# Nanobody design against an antibiotic biosynthesis monooxygenase

Target, an antibiotic biosynthesis monooxygenase from Actinomycetes: MISRVVVTYSIRPETRDEHVRLIEGVFAQLDAEAPSTVDYQVLCRDDGVSFVHVSSHETEDGSNPIPQLAAFQEFQRDIASRLTGPPQSSAATLVAEYLGRG

Starting nanobody, numbered sequentially along the chain: QVQLVETGGGLVQAGGSLRLSCAASGNSLSFAMMGWYRQAPGKQRELVAAITRGGITNYADSVQGRFTISRDNAKNAVYLQMNSLTPEDTAVYFCNAWTLKHPNDFFGYTYWGQGTQVTVSS

Backbone model:
């Protein structure tokens, strides 16, 4: 069964460059290790500070492999100092998908 | 089981003040961030104020200068002092608290209170 999560939050504007750099580190590790069990994207809204993480995973024990990445742990270590409020996480169901770029 | 319990809501005249309190019951978790949200009838729940364990605060523009968030880390409690209240502040106010239980959790866990009604009469 594929588990899907949507996470939303906003950051203090002065922390944007550091926040994005840490996210890019996570995706560099993902590109290098290329796990087939994960899909992950991070969007920033046009305000430059509001972020949406959309992830899915399917593993033998149901665990999410993204937080096991050293780069993700580094991204998350001081995240509270960048946030304007608590993140909001929701489980999600895929209703429809179209992947035309490819 | 962690539960957040809000107190201090009620009916107040415009221009008045209220102090909301919220404390965690159950396990003594260390919360990296605590906050207050509000929801008026027919509206989306919105952030009012948030505070980190280290005391960094954030306020919605609509409450800046009138509301003050504070916390007591030893009691796992968060407070909202609300001054100069107007009828537009009428809402159910919810506290929340956010923590990572393990360093490899995906964005941690957020706990919500049941809400307390604040009604500001004109």
């Amino acid at each position: 069964m594929i588990s899907r999560v949507v996470v939303t939050y906003s950051i203090r504007p002065e922390t944007r460059d550091e926040h994005v750099r840490l996210i890019e580190g996570v995706f560099a590790q993902l590109d290098a290790e290329a796990p087939s069990t994960v899909d992950y994207q991070v969007l920033c809204r046009d305000d430059g500070v509001s972020f949406v993480h959309v992830s899915s995973h399917e593993t033998e024990d149901g665990s999410n492999p993204i937080p096991q990445l050293a780069a993700f742990q580094e991204f998350q270590r001081d995240i509270a100092s960048r946030l304007t409020g608590p993140p909001q996480s929701s489980a999600a169901t895929l209703v429809a998908e179209y992947l035309g770029r490819g | 089981q962690v539960q957040l319990v809000e107190t201090g809501g009620g009916l107040v005249q415009a221009g008045g003040s209220l102090r909301l309190s919220c404390a965690a019951s159950g396990n003594s978790l260390s919360f990296a961030m605590m906050g207050w949200y509000r929801q008026a009838p027919g509206k989306q729940r919105e952030l009012v104020a948030a505070i980190t364990r280290g005391g960094i605060t954030n306020y919605a523009d609509s409450v800046q200068g009138r509301f003050t968030i504070s916390r007591d880390n030893a009691k796992n409690a968060v407070y909202l002092q609300m001054n100069s209240l107007t009828p537009e502040d009428t809402a159910v106010y919810f506290c929340n608290a956010w923590t990572l239980k393990h360093p490899n959790d995906f964005f941690g866990y957020t706990y919500w209170g049941q809400g307390t009604q604040v009604t500001v009469s004109s």

All structures and outcomes here are predictions from a structural model, unverified by experiment.

## Trp98 to Leu and Leu100 to Tyr

For this double change in the binder's CDR3, the model predicted impaired binding relative to the starting design. Trp98 had lain across the target's Ile79, Ala80, Leu83, Pro86 and Pro87, whereas leucine reached only the prolines. Tyr100 kept the contact with target Gln76 and added Ile79. Losing the broad indole surface was the likelier cost, though the changes were not separated. The starting design was kept.

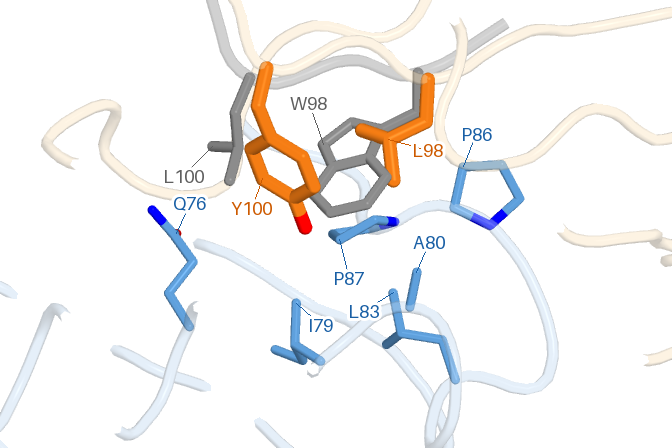
Trp98 to Leu and Leu100 to Tyr near target Gln76, Ile79 and Pro86, with old side chains gray, new ones orange and target residues blue. Here and below, any dashes link polar atoms that lie close in one sampled model; the text goes by what most predictions agree on, which may be fewer bonds.

## Phe106 to Lys

Once lysine replaced Phe106 in CDR3, the nanobody became a far weaker predicted binder. The phenyl ring had occupied a pocket formed by the target's Val5, Val7, Tyr40, Ile66, Pro67 and Phe72. Lysine found no stable contact, probably because burying a charge among these nonpolar groups is costly. The binder's Asn104 also lost hold of target Pro67 and Gln68.

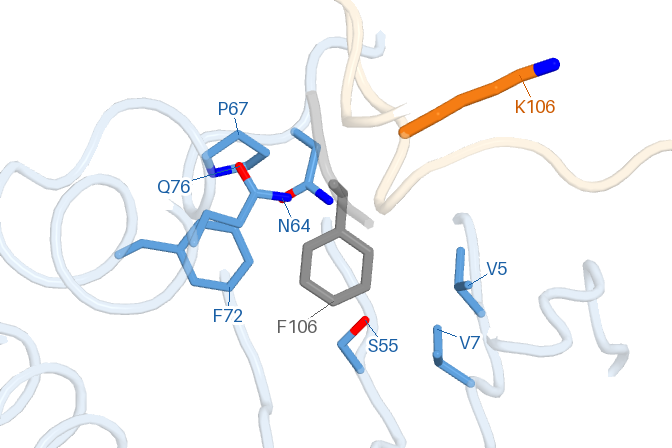
Phe106 to Lys, with target Val5, Val7, Pro67 and Phe72.

## Asn58 to Asp, Asn96 to Gly and Phe106 to Tyr

This triple mutant was predicted to reduce binding. In CDR2, Asp58 traded a hydrogen bond to the target's Thr84 backbone for a salt bridge with Arg12. In CDR3, Gly96 gave up a faint contact with target Pro86, while Tyr106 filled the pocket and hydrogen-bonded to target Ser55 and Gln76. The binder's Trp98 slipped off Ile79 and Ala80, so lost packing may have outweighed the new polar contacts.

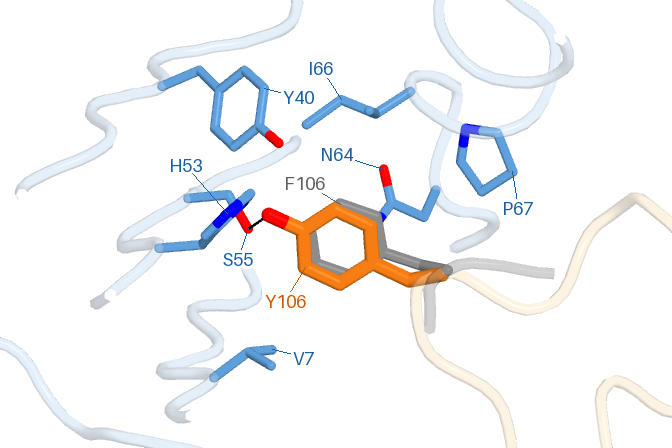
Phe106 to Tyr, with target Val7, Tyr40, Ser55 and Ile66.

## Asn58 to Ser

The model's output for Asn58 to Ser was essentially unaltered binding. Serine still rested against target Thr84 but lacked the hydrogen bond to its backbone, suggesting that this bond was worth little. The starting design remained the best design so far.

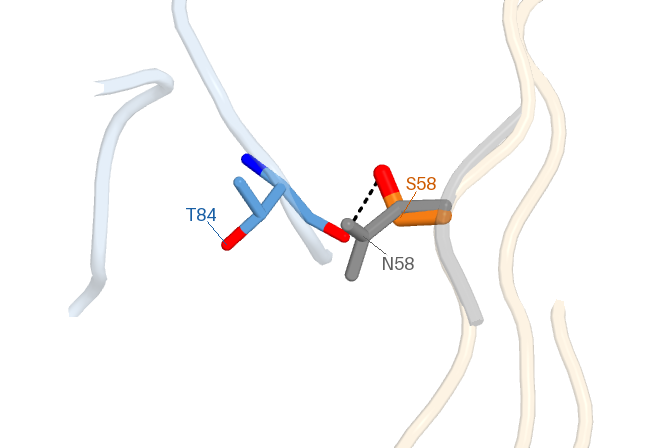
Asn58 to Ser beside target Thr84.

## Phe106 to Leu, Gly108 to Arg and Thr110 to Asn

With these CDR3 changes introduced, the binder was expected to be much weaker. Leu106 retained the target's Ile66, Pro67 and Phe72 but fell short of Val5, Val7 and Tyr40. Arg108 added a backbone hydrogen bond to target Ser89, and Asn110 added a bond to Gln88, while the binder's Asn104 lost Gln68. An underfilled pocket was a plausible cause, although replacing glycine could also have strained the loop.

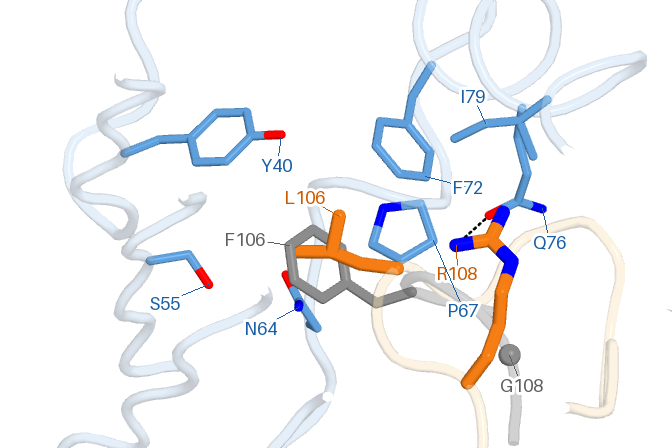
Phe106 to Leu and Gly108 to Arg, with target Tyr40, Pro67, Phe72 and Gln76.

## Thr99 to Arg and Phe106 to Tyr

The prediction for this CDR3 pair was enhanced binding, and it became the best design so far. Tyr106 preserved the phenylalanine's packing, and its hydroxyl bonded to target Ser55, a polar partner in an otherwise greasy pocket. The binder's Pro103 also gained a backbone hydrogen bond to target Gln76. Position 99 had no lasting target contact before or after. Tyrosine offered the more visible explanation, but it was never tested alone and had also appeared in a mutant predicted to be weaker.

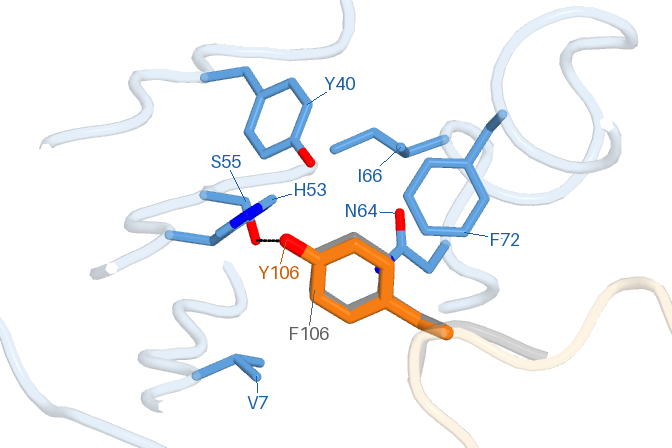
Phe106 to Tyr, with target Tyr40, His53, Ser55 and Phe72.

## Phe107 to Leu

Modelling Phe107 to Leu in CDR3 gave impaired binding. The ring had nestled among the target's Val7, Tyr9, His53, Phe72, Phe75, Ile79 and Pro87. Leucine kept the backbone hydrogen bond to Gln76 but lost Tyr9, Ile79 and Pro87. This aromatic-rich pocket seemed to need the size and flat face of a ring as well as hydrophobicity.

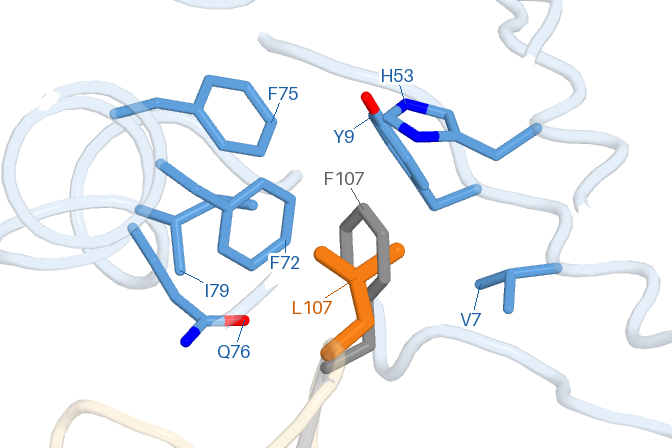
Phe107 to Leu, with target Tyr9, His53, Phe75 and Ile79.

## Tyr106 to Gly

Once Tyr106 was cut back to glycine, the predicted binding became far weaker. The pocket packing and the bond to target Ser55 vanished, with only a backbone hydrogen bond to Gln76 in their place. The binder's Asn104 and Trp98 lost packing too, suggesting that the buried ring also steadied the surrounding loop.

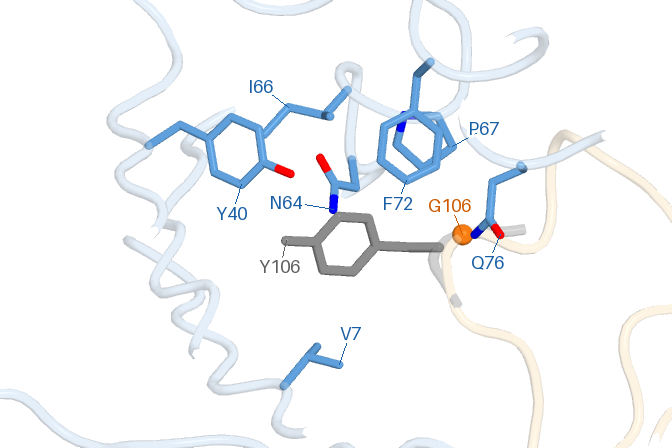
Tyr106 to Gly, with target Val7, Tyr40, Ile66 and Phe72.

## Asn104 to Phe

Asn104 to Phe in CDR3 was predicted to do little to binding. Phenylalanine still leaned on target Gln68 but gave up the hydrogen bond to it and the contact with Pro67. Those interactions were apparently dispensable or offset by the ring. Asparagine was retained.

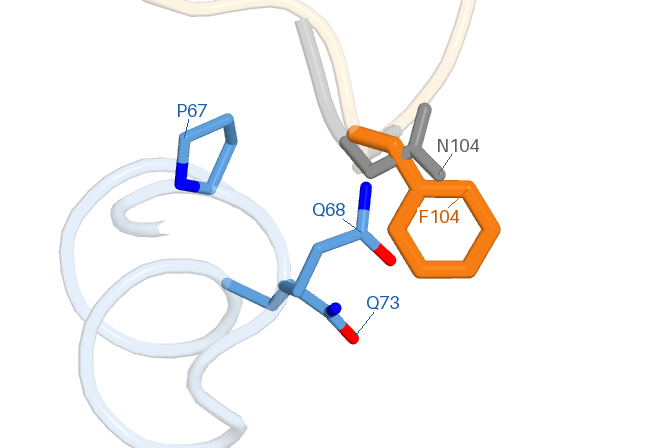
Asn104 to Phe, with target Pro67, Gln68 and Gln73.

## Asp105 to Leu and Tyr106 to Ser

The model returned impaired binding for this CDR3 pair. Leu105 lost the backbone hydrogen bond that aspartate had made to target Gln76. Ser106 bonded to the target's Asn64 and Gln76, but of the ring's packing partners it kept only Phe72. The vacated pocket was the likely cost, and the new polar contacts may explain why the predicted drop was smaller than with glycine.

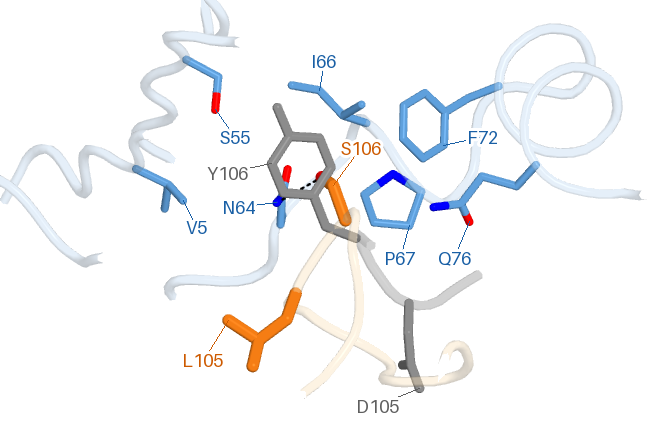
Tyr106 to Ser and Asp105 to Leu, with target Asn64, Phe72 and Gln76.

## Asn96 to Trp

With tryptophan in place of Asn96, the nanobody became a tighter predicted binder and the new best design so far. Asparagine, at the base of CDR3, had touched only target Pro86, while the indole covered Gly85 as well. Glycine and proline offer an exposed surface that suits a flat ring, which probably explained the gain.

The interface also shifted. The binder's Ile56 reached target Arg12, and Thr110 exchanged its hydrogen bond to the Pro87 backbone for packing on Pro86. The binder's Met33 left Pro86, and Tyr106 left Tyr40.

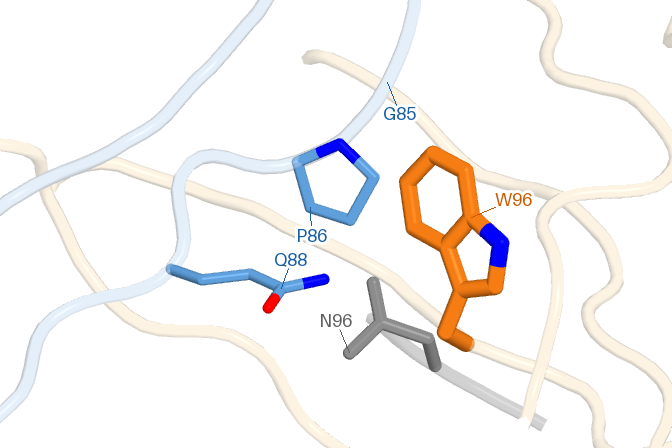
Asn96 to Trp, with target Gly85, Pro86 and Gln88.

## Asp105 to Thr and Gly108 to Ser

The predicted effect of this CDR3 pair was sharply reduced binding. Neither new residue held the target, so the backbone bond from position 105 to target Gln76 was gone. The binder's Trp96 lost Gly85, and Asn104 lost Pro67 and its bond to Gln68. These modest losses did not explain the size of the drop. A branched residue at 105 or the removal of glycine may have disfavored the loop's bound shape.

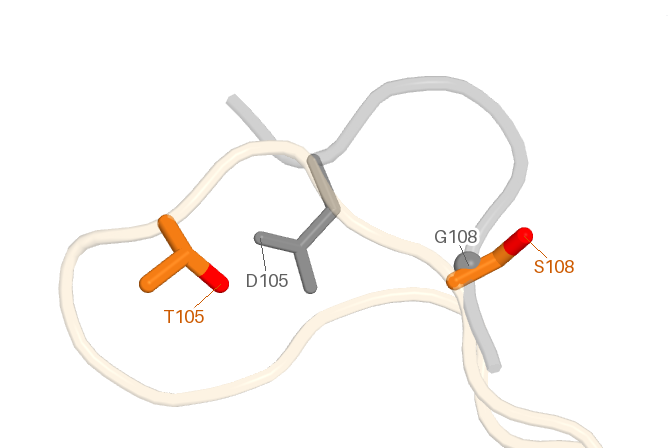
Asp105 to Thr and Gly108 to Ser, with the old binder laid onto the new pose and no target residue close enough to draw.

## Leu100 to Trp and Phe107 to Arg

Model output for this CDR3 mutant showed severely impaired binding. Trp100 added target Ile79 to the existing Gln76 contact. Arg107, however, abandoned the phenylalanine's pocket and its backbone bond to Gln76, lying against target Val5 and Ser89 instead. The emptied pocket probably dominated, since even leucine had been a poor substitute there.

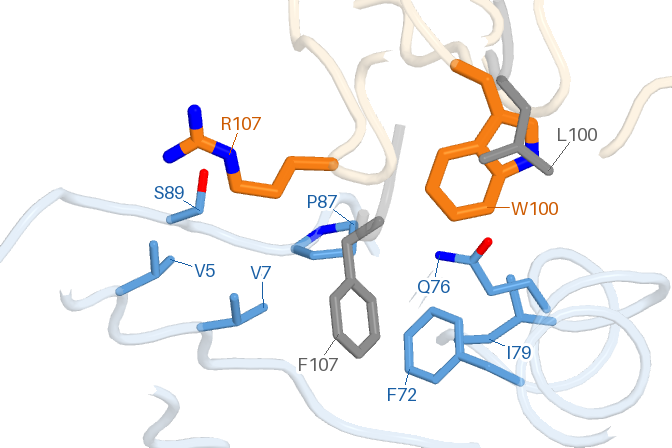
Phe107 to Arg and Leu100 to Trp, with target Val5, Phe72, Ile79 and Ser89.

## Asn58 to Tyr

Once Asn58 was changed to tyrosine, the binder was predicted to be neither tighter nor weaker. The ring rested on target Thr84 without asparagine's hydrogen bond, and the binder's Thr57 gained a backbone bond to target Arg12. As with serine, this CDR2 position appeared tolerant. The change was not carried forward.

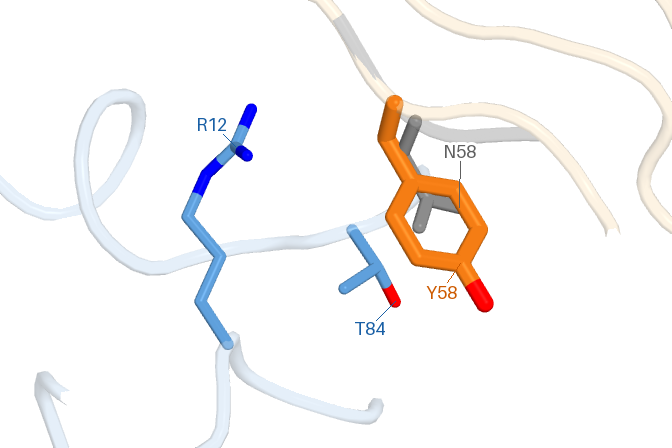
Asn58 to Tyr, with target Arg12 and Thr84.

## Thr110 to Met

Thr110 to Met in CDR3 made no clear difference to predicted binding. Both side chains lay against target Pro86, so the extra length found no new partner. The binder's Pro103 and Asn104 picked up target Gln73, while contacts with Arg12 and Gly85 and the hydrogen bond to Gln68 lapsed. Threonine stayed.

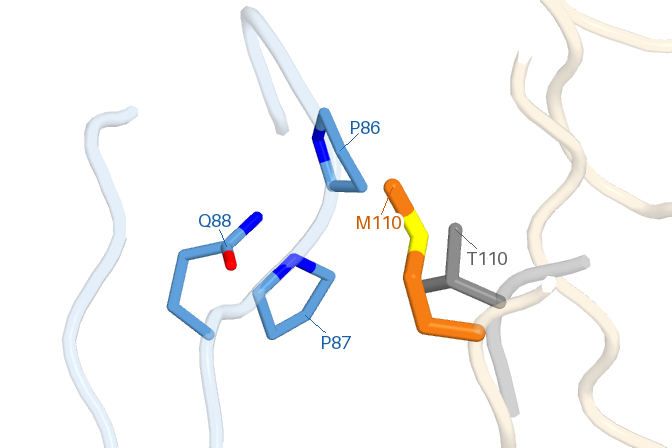
Thr110 to Met, with target Pro86, Pro87 and Gln88.

## Met33 to Tyr and Asn104 to Tyr

For these changes the model predicted greatly impaired binding. In CDR1, Tyr33 kept methionine's contacts with the target's Ala80, Leu83 and Gly85, and added Thr84 and a hydrogen bond to the Leu83 backbone. Tyr104 touched target Gln68 and Gln73 but lost Pro67 and the bond to Gln68. The binder's Trp98 came off Pro86, which Trp112 now touched. Since phenylalanine had been tolerated at 104, crowding by Tyr33 was the likelier, though unproven, cause.

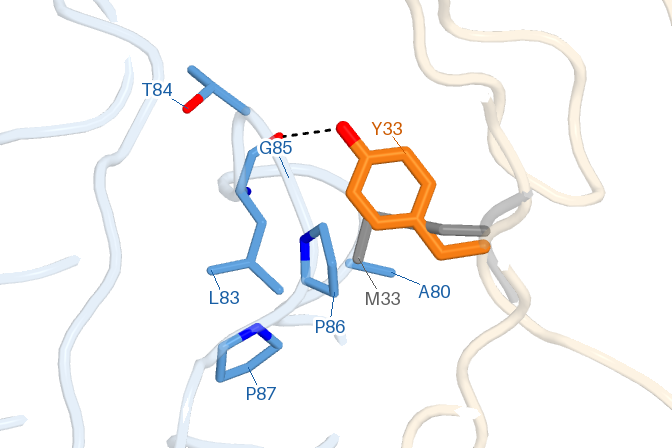
Met33 to Tyr, with target Ala80, Leu83, Gly85 and Pro86.

## Met33 to Arg and Pro103 to Gln

With this pair introduced, the nanobody became a weaker binder in the model. Arg33 hydrogen-bonded to the backbone of target Ala80 and Leu83 but lost Gly85. In CDR3, Gln103 made firmer contact with target Gln73 and Gln76 than proline had. The binder's Trp98 again left Pro86, and Ile56 lost Arg12 and Ser81. A larger polar residue at 33 may have disturbed the neighboring packing, although removing proline could also have loosened the loop.

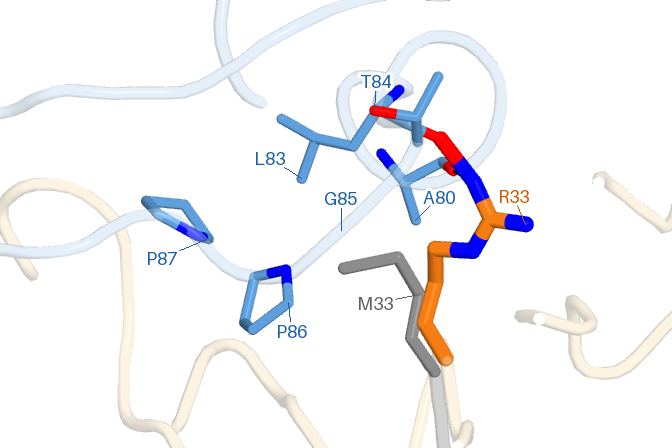
Met33 to Arg, with target Ala80, Leu83, Gly85 and Pro86.

## Asn58 to Tyr, Asp105 to Tyr and Phe107 to Leu

The predicted call on this triple mutant was reduced binding. Tyr58 touched the target's Arg12 and Thr84, and Tyr105 swapped the backbone bond to Gln76 for packing against Val5, Ser89 and Ser90. Leu107 lost Ile79, Pro87 and its own bond to Gln76, while the binder's Trp98 lost Pro86. Given the earlier single mutants, Leu107 was a likelier culprit than Tyr58, and the effect of Tyr105 remained unresolved.

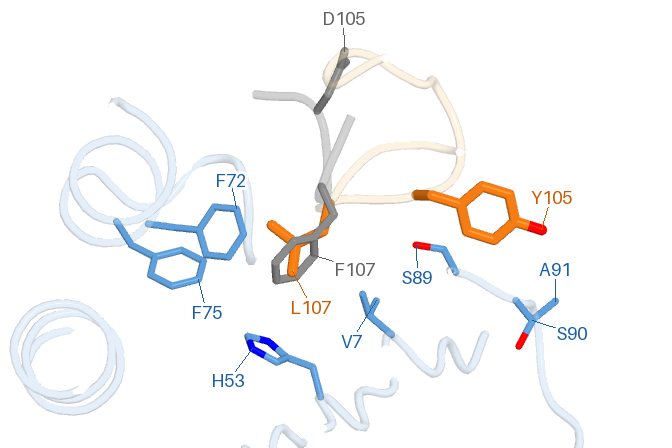
Phe107 to Leu and Asp105 to Tyr, with target Val7, Phe75, Ser89 and Ser90.

## Ala32 to Leu, Asp105 to Glu and Tyr109 to Thr

The model's output for this mutant was improved binding, and all three changes were kept. In CDR1, Leu32 only grazed target Ala80, as alanine had. In CDR3, Glu105 preserved the acidic charge and the backbone bond to target Gln76, and position 109 stayed clear of the target. The contacts did not explain the gain, and no single change could be credited.

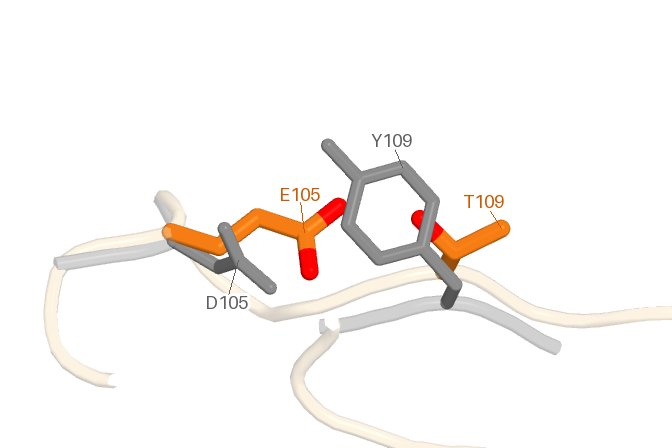
Asp105 to Glu and Tyr109 to Thr, with no target residue close enough to draw.

## The final design and what the target wants

That mutant was the best overall, with a confidently modelled interface and far better predicted binding than the start. It carried Ala32 to Leu, Asn96 to Trp, Thr99 to Arg, Asp105 to Glu, Phe106 to Tyr and Tyr109 to Thr.

Final sequence: QVQLVETGGGLVQAGGSLRLSCAASGNSLSFLMMGWYRQAPGKQRELVAAITRGGITNYADSVQGRFTISRDNAKNAVYLQMNSLTPEDTAVYFCWAWRLKHPNEYFGTTYWGQGTQVTVSS

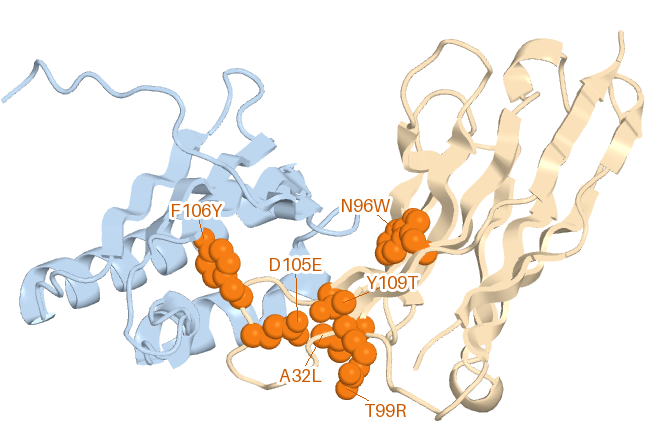
The whole final complex, with the target pale blue, the binder pale orange and side chains that differ from the start as orange spheres.

The predictions favored an interface carried by aromatic residues in CDR3. Binder position 106 wanted a ring against the target's Val5, Val7, Ile66, Pro67 and Phe72, with tyrosine also reaching Ser55. Position 107 wanted phenylalanine among Tyr9, His53, Phe75 and Ile79. Tryptophans at 96 and 98 suited the target stretch from Leu83 to Pro87, and Trp96 was the only predicted gain traced to a single change.

Around this core, the predictions favored keeping the binder's Met33, Gly108 and an acidic residue at 105, though that evidence came only from combined changes. Positions 58, 104 and 110 tolerated single substitutions without benefit. The predictions argued against charged or smaller side chains at 106 and 107, and against trading aromatic packing for extra hydrogen bonds or a salt bridge.